Reading a minibinder interface against a Pseudomonas Hpt domain-containing protein

The target, an Hpt domain-containing protein from Pseudomonas: MDVCCFKPPPLAKLRRPPQRNVAARAEGLGFDLDELRRLTGGDRRVLGTLLQELLRVNRDDLRRLRQYLARRDLVGLAAMAHRIKGAVRMIRAQEVMDACEGLEAVCEEVSQVNAEVACKLRELINAVICLEVRVRRYQANLRQKPAKPMG

The starting design, a 76-residue minibinder: MSLTERMKESIEEVASDYDEAMAEVIMKMLKEKSPEEYIEEFMEKVEESGAEFDEDELVYLFKNYISHEVLDFLVQ

Here is the predicted structure of the unmutated complex.
């Protein structure tokens, strides 16, 4: 295994913050919840639907990335990285965007899929996985809180 | 269904998520290391991480752990 082989997501990135530090929990989501609330008009049901669609798109993106690697399709990998970067920009998922830029850069520098491309792809996949786990945790927290009316 | 059974089923999902050529890669992987060995290896990494995960998270992360192993086989 090389240093870019998948490990379980890094400990600090997915550890739940200490309970007394609620503000840090919100800031540690890895995406801009305030922007999502703005896009959904503050409606928790619409927000939940948007998050489910985000999760579906993320799974599709991971599948396509893996298929492009399997086919050694360098052009497809770069195009997908560009698309993912654009899609997550509105929610400011910075870790995903940085990984997309890394994959785009290496795809422009090489003539064929090699170990460096695979390394950058693993970084992107791991960033998307971390985002998905954090989104799922946020959704689970919404379901566990006592129901309260919107407004 | 037990966590272990759910994790074994997730390996089959990796195969169906890739094209048919990848089924051969996964079969070759499983001849070198059994599903039980992969699960044990993954759970050891989870323990070492000190992070806590629920079962749905563990199944999802394990599926992606297997997907990365496929990637390693492809780029050897």
């Amino acid at each position: 295994m090389d240093v870019c082989c998948f490990k379980p997501p890094p400990l600090a990135k997915l550890r739940r913050p200490p309970q007394r530090n609620v503000a840090a929990r919100a800031e540690g989501l890895g995406f801009d919840l305030d922007e999502l609330r703005r896009l959904t008009g503050g409606d928790r049901r619409v927000l939940g639907t948007l998050l489910q669609e985000l999760l579906r798109v993320n799974r599709d993106d991971l599948r396509r990335l893996r298929q492009y690697l399997a086919r050694r399709d360098l052009v497809g990998l770069a195009a997908m990285a560009h698309r993912i970067k654009g899609a997550v920009r509105m929610i400011r998922a910075q870790e995903v965007m940085d990984a997309c830029e890394g994959l785009e850069a290496v795809c422009e520098e090489v003539s064929q899929v090699n170990a460096e491309v695979a390394c950058k792809l693993r970084e992107l996949i791991n960033a998307v996985i971390c985002l998905e786990v954090r989104v799922r945790r946020y959704q689970a927290n919404l379901r566990q809180k006592p129901a309260k009316p919107m407004g | 269904m037990s966590l272990t059974e759910r994790m074994k089923e997730s390996i089959e999902e990796v195969a169906s998520d890739y094209d048919e050529a990848m089924a051969e890669v996964i079969m070759k992987m499983l001849k070198e290391k059994s599903p039980e060995e992969y699960i044990e290896e993954f759970m050891e990494k989870v323990e070492e991480s000190g992070a806590e995960f629920d079962e749905d998270e563990l199944v999802y992360l394990f599926k992606n752990y297997i997907s990365h192993e496929v990637l390693d086989f492809l780029v050897q």

The target site combines helical surface with a proline-rich stretch near the N-terminus. It offers arginines, including Arg16, Arg66, Arg122 and Arg137, and nonpolar residues such as Leu11, Leu69, Ile129 and Val133. The binder meets it mainly through helix 4, with further contacts from the other helices and the preceding loop.

Every structure and change in binding described here is a computed prediction, and none has been measured. Each candidate adds binder mutations to the current lead, initially the starting design, and is compared with it.

True or false: relative to the starting design, E57W+S67W+E69M would favor binding to the target.

Result: False; predicted binding is far weaker. On binder helix 4, Glu57 forms salt bridges with target Arg16 and Arg137. Tryptophan gives these up to lie against target Glu132, Val133 and Arg136. Binder Trp67 adds target Leu69 to the serine's contact with Arg66, while binder position 69 makes no lasting contact either way. The lost charge pairing is a plausible cause, though the mutations are not separated.

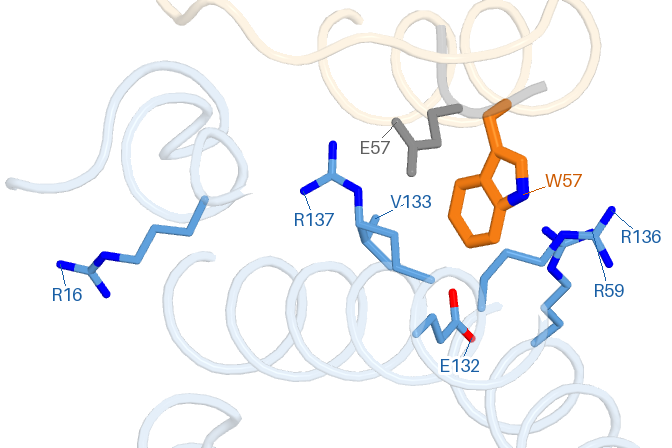
E57W near target Arg16, Val133, Arg136 and Arg137, with the old side chain gray, the new one orange and target residues blue. Each close-up shows one of several predicted models, with close polar atoms joined by dashes; the text goes by what most predictions agree on, which may be fewer bonds.

In which direction does S16K push binding?

Result: Nowhere; predicted binding stays about level. Neither serine nor lysine at this position on binder helix 1 holds a target contact. Salt bridges appear elsewhere, from binder Asp19 to target Arg71 and binder Glu69 to target Lys7, without evident benefit. The starting design remains the current lead.

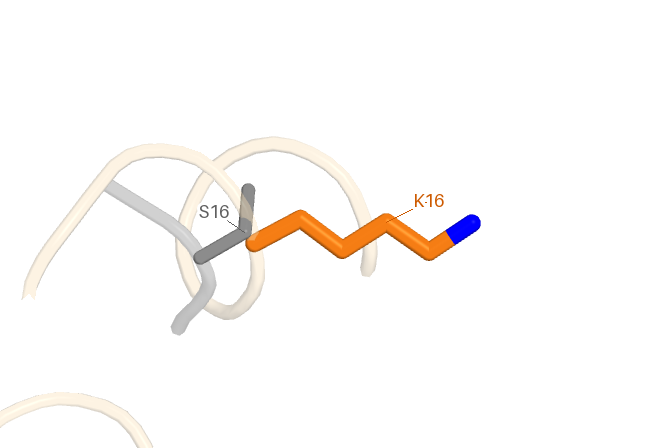
S16K, with no target residue close enough to draw.

Would S49L+D72W+L74K hurt how this binder sticks to the target?

Result: Yes, it is predicted to hurt badly. The binder adopts a different pose, and its helix 3 residue 49 leaves target Leu11. On helix 4, Trp72 trades the aspartate's salt bridge to target Arg122 for contact with Asn114, Ala115 and Ala118. Binder Lys74 only grazes target Arg72, whereas leucine made a backbone hydrogen bond there and rested on Ala70. With the whole pose shifted, no single mutation can be blamed.

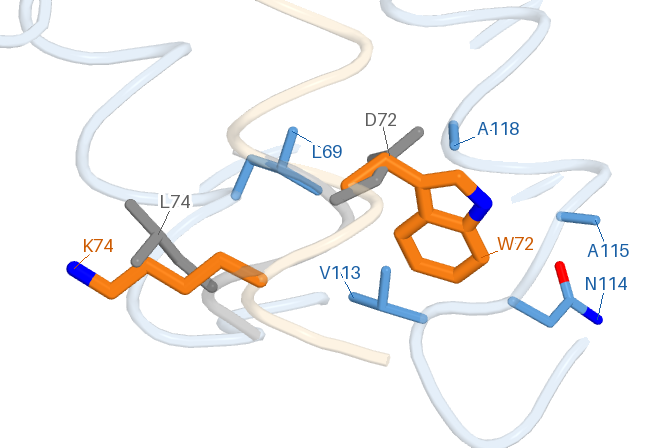
D72W and L74K near target Leu69, Asn114, Ala115 and Ala118, with the old binder laid onto the new pose.

Does E69W cost us anything in binding to the target?

Result: No cost; predicted binding holds, and the current lead is unchanged. Although binder position 69 lies on helix 4, neither glutamate nor tryptophan engages the target steadily. Extra bulk seems to offer little where it finds no partner.

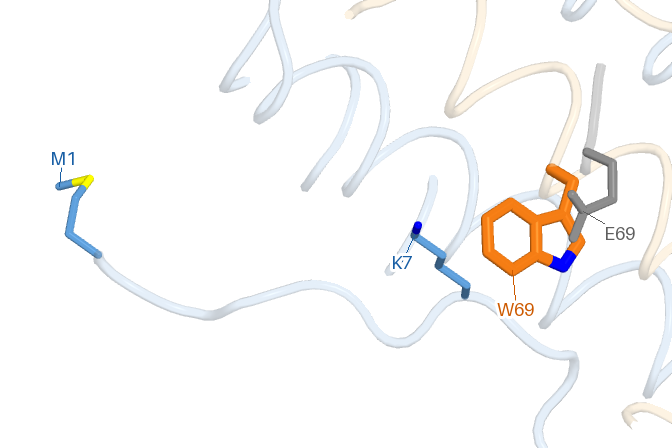
E69W with target Met1 and Lys7.

Which direction does the affinity for the target move with L71E?

Result: Upward, in the prediction. Leu71 on binder helix 4 lies against target Leu69 and Arg122. Glutamate keeps the Leu69 contact and forms salt bridges with target Arg66 and Arg122. It probably suits this spot because its methylene groups can still pack while its carboxylate meets the surrounding positive charge. This candidate becomes the current lead.

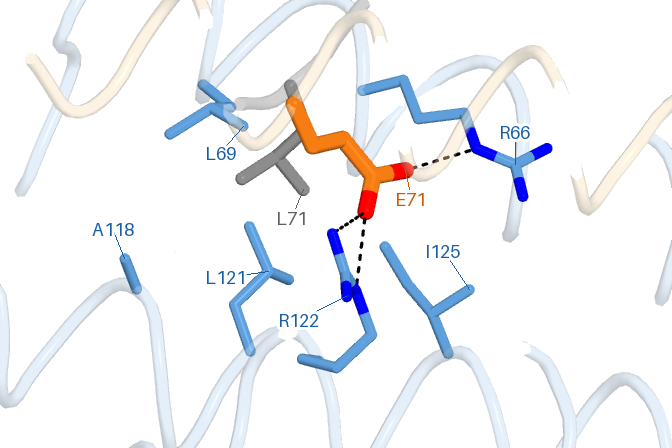
L71E among target Arg66, Leu69 and Arg122.

True or false: relative to the current lead, G50W+E57D+L74E would favor binding.

Result: False; predicted binding is far poorer, and no reliable pose emerges. In the current lead, the binder's loop residue Gly50 brushes target Arg15, Glu57 pairs with target Arg16 and Arg137, and Leu74 covers target Leu69 and Ala70. Tryptophan may strain the loop, aspartate may fall short of the arginines, and glutamate puts charge on a nonpolar patch. Without a pose, these remain guesses.

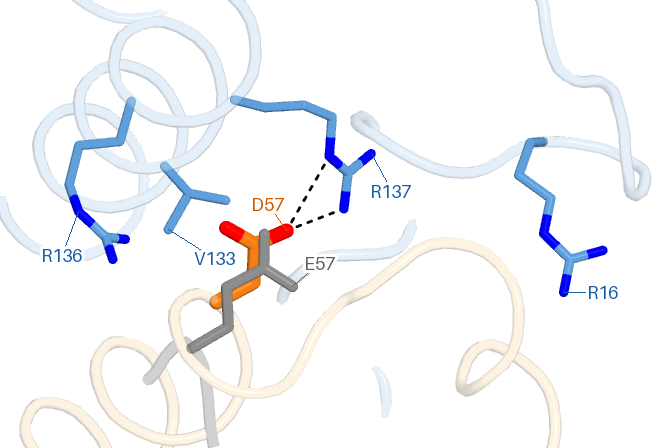
E57D with target Arg16, Val133 and Arg137.

In which direction does L61I+N64W+L74Y push binding?

Result: Steeply downward, as modelled. All three sit on binder helix 4. Ile61 keeps target Pro9 and Leu11 and adds Val133. Trp64 spreads over target Leu62, Arg66, Ile125 and Ile129 but loses asparagine's hydrogen bond to Arg66. Tyr74 leaves target Leu69, lies against Arg72 and hydrogen bonds to the Ala70 backbone. The larger rings may fit poorly despite their new contacts.

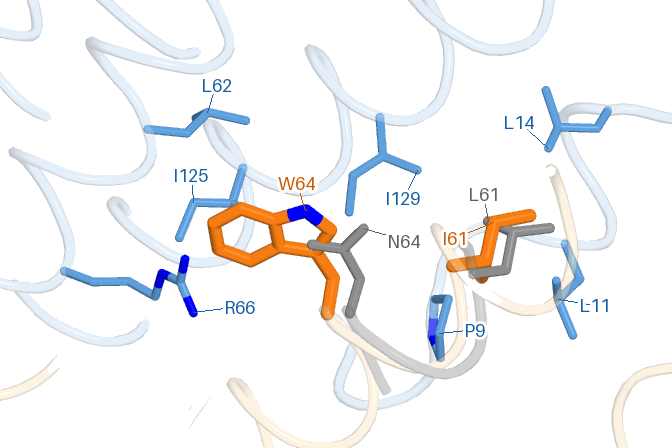
L61I and N64W near target Pro9, Leu11, Leu62, Arg66 and Ile129.

Would V46M+F53L+D72A hurt how this binder sticks to the target?

Result: Yes, a large loss is predicted. Phe53 in the binder's loop covers target Leu11 and Leu14, but the smaller leucine loses both and only skims Arg137. Binder Ala72 cannot form the salt bridge to target Arg122. On binder helix 3, Met46 reaches target Pro8, where valine had just grazed Leu11. That addition apparently cannot offset the lost packing and charge pairing.

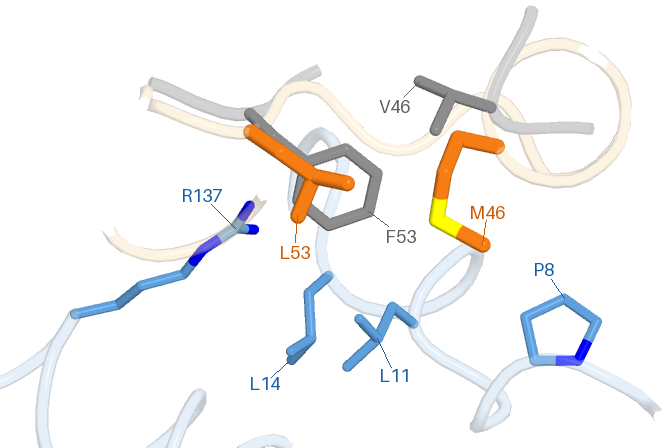
F53L and V46M with target Pro8, Leu11, Leu14 and Arg137.

Does V75L cost us anything in binding?

Result: No cost; computed binding is about the same. At the end of binder helix 4, leucine keeps valine's contact with target Ala118 and also reaches Met1. A slightly larger nonpolar group seems acceptable here, but the current lead keeps valine.

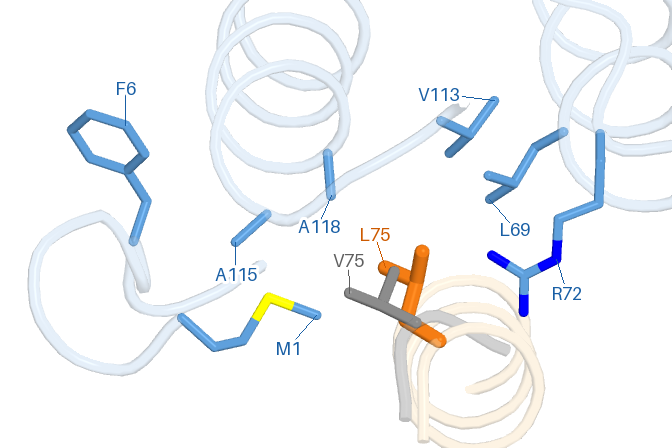
V75L near target Met1, Leu69 and Ala118.

Which direction does the affinity move with Y18F+Y60F+H68A?

Result: Upward, according to the prediction. On binder helix 1, Phe18 keeps target Arg66 and adds Ala70. On helix 4, Phe60 loses tyrosine's hydrogen bond to target Glu132 but retains packing against Ile129, Glu132 and Val133 and gains Leu62. Binder Ala68 keeps only target Pro8, giving up histidine's contacts with Pro9, Arg122 and Asn126.

Burying a polar group costs it its bonds to water, so shedding such groups may help even when hydrogen bonds disappear. The credit belongs to the three mutations together, and they join L71E in the current lead.

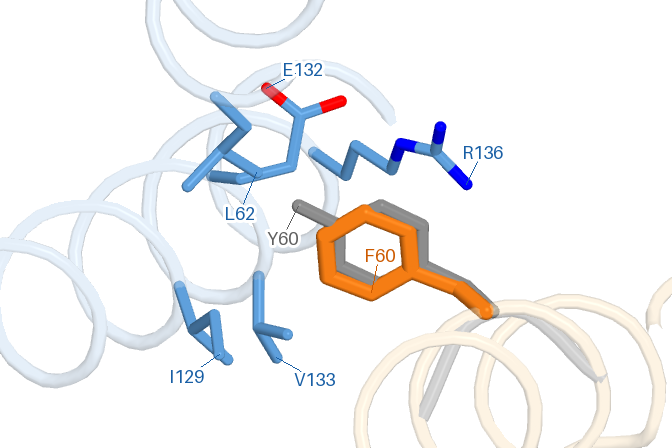
Y60F against target Leu62, Ile129, Glu132 and Val133.

True or false: relative to the current lead, E57D+L61R+E71R would favor binding.

Result: False; the predicted loss is large, with no dependable pose. On binder helix 4, Asp57 shortens the side chain that paired with target Arg16 and Arg137. Binder Arg61 brings charge to where leucine met target Pro9 and Leu11, and binder Arg71 reverses the charge facing target Arg66. Each is a plausible mismatch, but their shares are unknown.

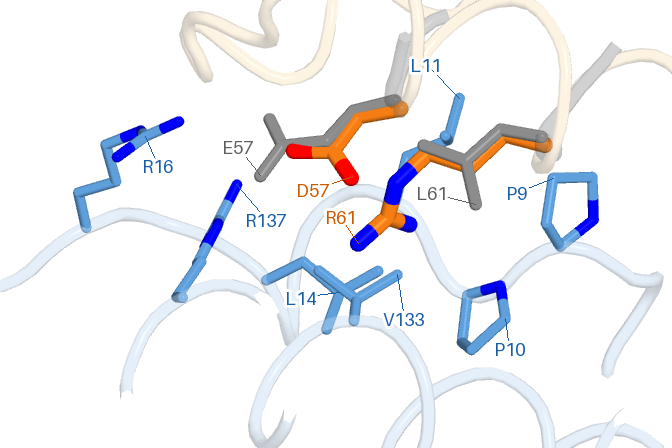
L61R and E57D laid onto the earlier design's pose, near target Pro9, Leu11, Arg16 and Arg137.

In which direction does D54E+Y65I+V75Q push binding?

Result: Sharply downward in the prediction, which again cannot place the binder with confidence. The binder's loop residue Asp54 has no steady partner in the current lead, while its Tyr65 rests on target Pro9 and its Val75 on target Ala118. Removing a ring from the proline and putting a polar amide by the alanine could both matter, but the contacts do not settle why the loss is so large.

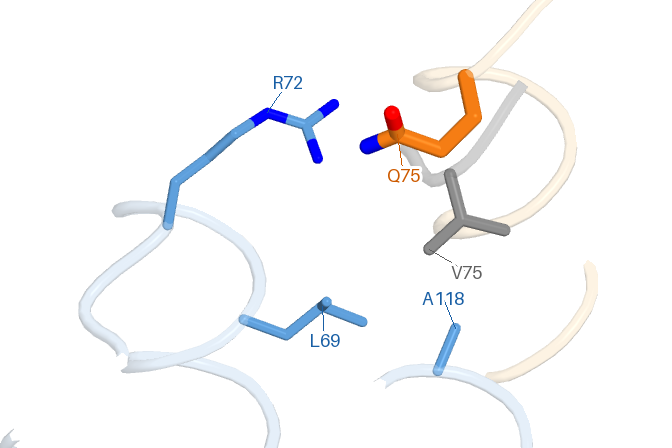
V75Q laid onto the earlier design's pose, near target Leu69, Arg72 and Ala118.

Would N64H hurt how this binder sticks to the target?

Result: Yes, it is predicted to hurt. On binder helix 4, histidine keeps asparagine's hydrogen bond to target Arg66 and its contact with Ile129. Elsewhere, binder Phe60 shifts from target Leu62 toward Arg136, binder Phe42 leaves target Leu11, and binder Ser49 loses a backbone hydrogen bond to target Arg15. The ring may be nudging the interface out of place, which would also fit the earlier candidate containing N64W.

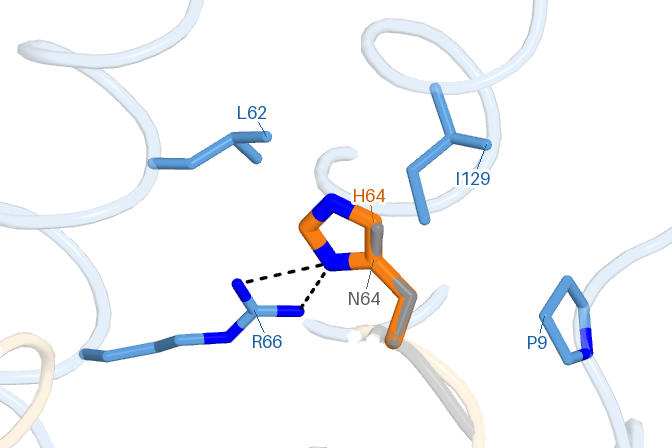
N64H among target Pro9, Leu62, Arg66 and Ile129.

Does F42S cost us anything in binding?

Result: No cost; predicted binding barely moves, and the current lead stands. Serine on binder helix 3 loses phenylalanine's contact with target Leu11, while binder Lys45 and Tyr65 pick up target Pro8, and binder Leu61 and Tyr65 release Pro9. Other binder residues also cover Leu11, which may make this ring dispensable.

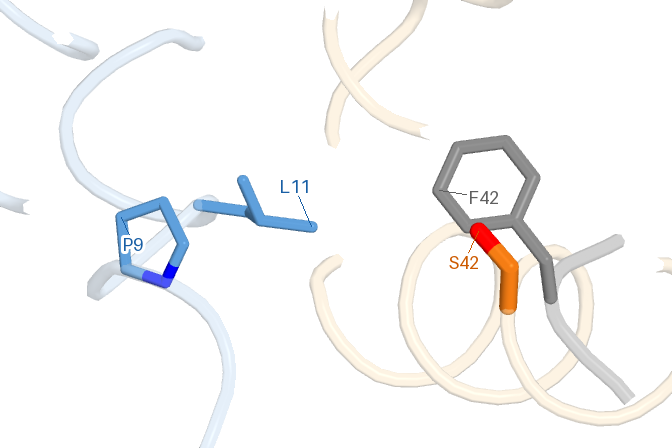
F42S near target Pro9 and Leu11.

Which direction does the affinity move with K45L+D72E+L74I?

Result: Nowhere much; predicted affinity stays put, so these mutations are not kept. Leu45 on binder helix 3 meets target Lys7, where lysine had only brushed Leu11. Binder Glu72 loses aspartate's salt bridges to target Lys7 and Arg122. Binder Ile74 preserves packing on target Leu69 and Ala70 and the backbone hydrogen bond to Arg72. Either those salt bridges matter little, or another mutation compensates.

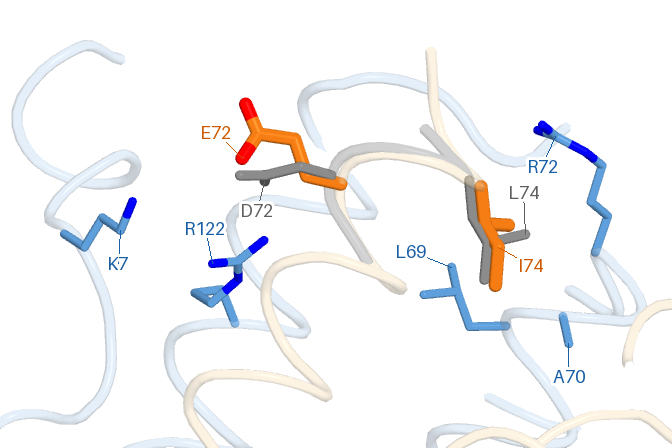
L74I and D72E with target Lys7, Leu69, Ala70, Arg72 and Arg122.

True or false: relative to the current lead, Y65F would favor binding.

Result: False; predicted binding is essentially unaffected. On binder helix 4, either ring rests on target Pro9, suggesting that the hydroxyl contributes little. Tyrosine stays.

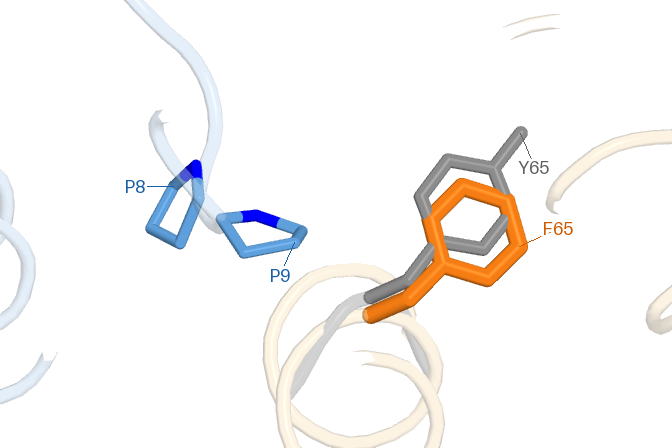
Y65F beside target Pro8 and Pro9.

The best design overall carries Y18F+Y60F+H68A+L71E. It is predicted to bind far better than the starting design, with a confidently modelled interface.

Its sequence: MSLTERMKESIEEVASDFDEAMAEVIMKMLKEKSPEEYIEEFMEKVEESGAEFDEDELVFLFKNYISAEVEDFLVQ

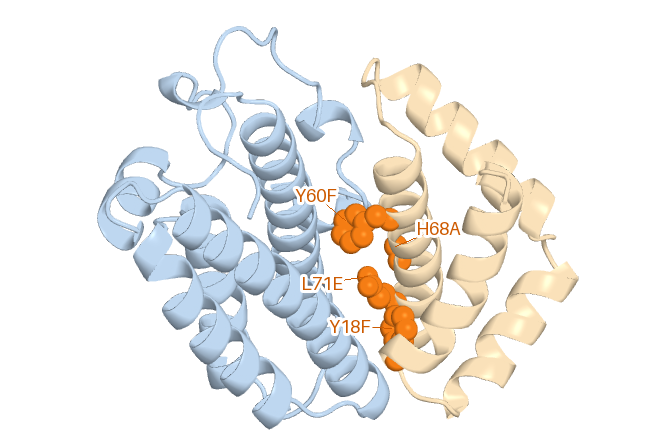
The whole final complex, with the target pale blue, the binder pale orange and side chains that differ from the start as orange spheres.

For this target, the predictions favor a helix that combines well-placed acids with snug nonpolar packing. The clearest single preference is glutamate at binder position 71, facing target Arg66 and Leu69. Phenylalanines at binder positions 18 and 60 with alanine at 68 are favored as a set, and compact Asn64 is preferred to histidine beside target Arg66.

Evidence from combined mutations, which is less direct, favors keeping binder Glu57 between target Arg16 and Arg137, Phe53 over target Leu11 and Leu14, and Leu61 by target Pro9. Binder position 74 accepts leucine or isoleucine over target Leu69 and Ala70, position 65 either tyrosine or phenylalanine, and position 75 valine or leucine. Only candidates with an acid at binder position 72 hold up, although its salt bridges may not be essential. Binder positions 16, 42 and 69 tolerate the single changes tried.

The predictions argue against shortening or removing binder Glu57, placing rings at position 64, putting charge at 61 or 74, and facing the target's arginines with more positive charge. They give no reason to add bulk merely to make more contacts.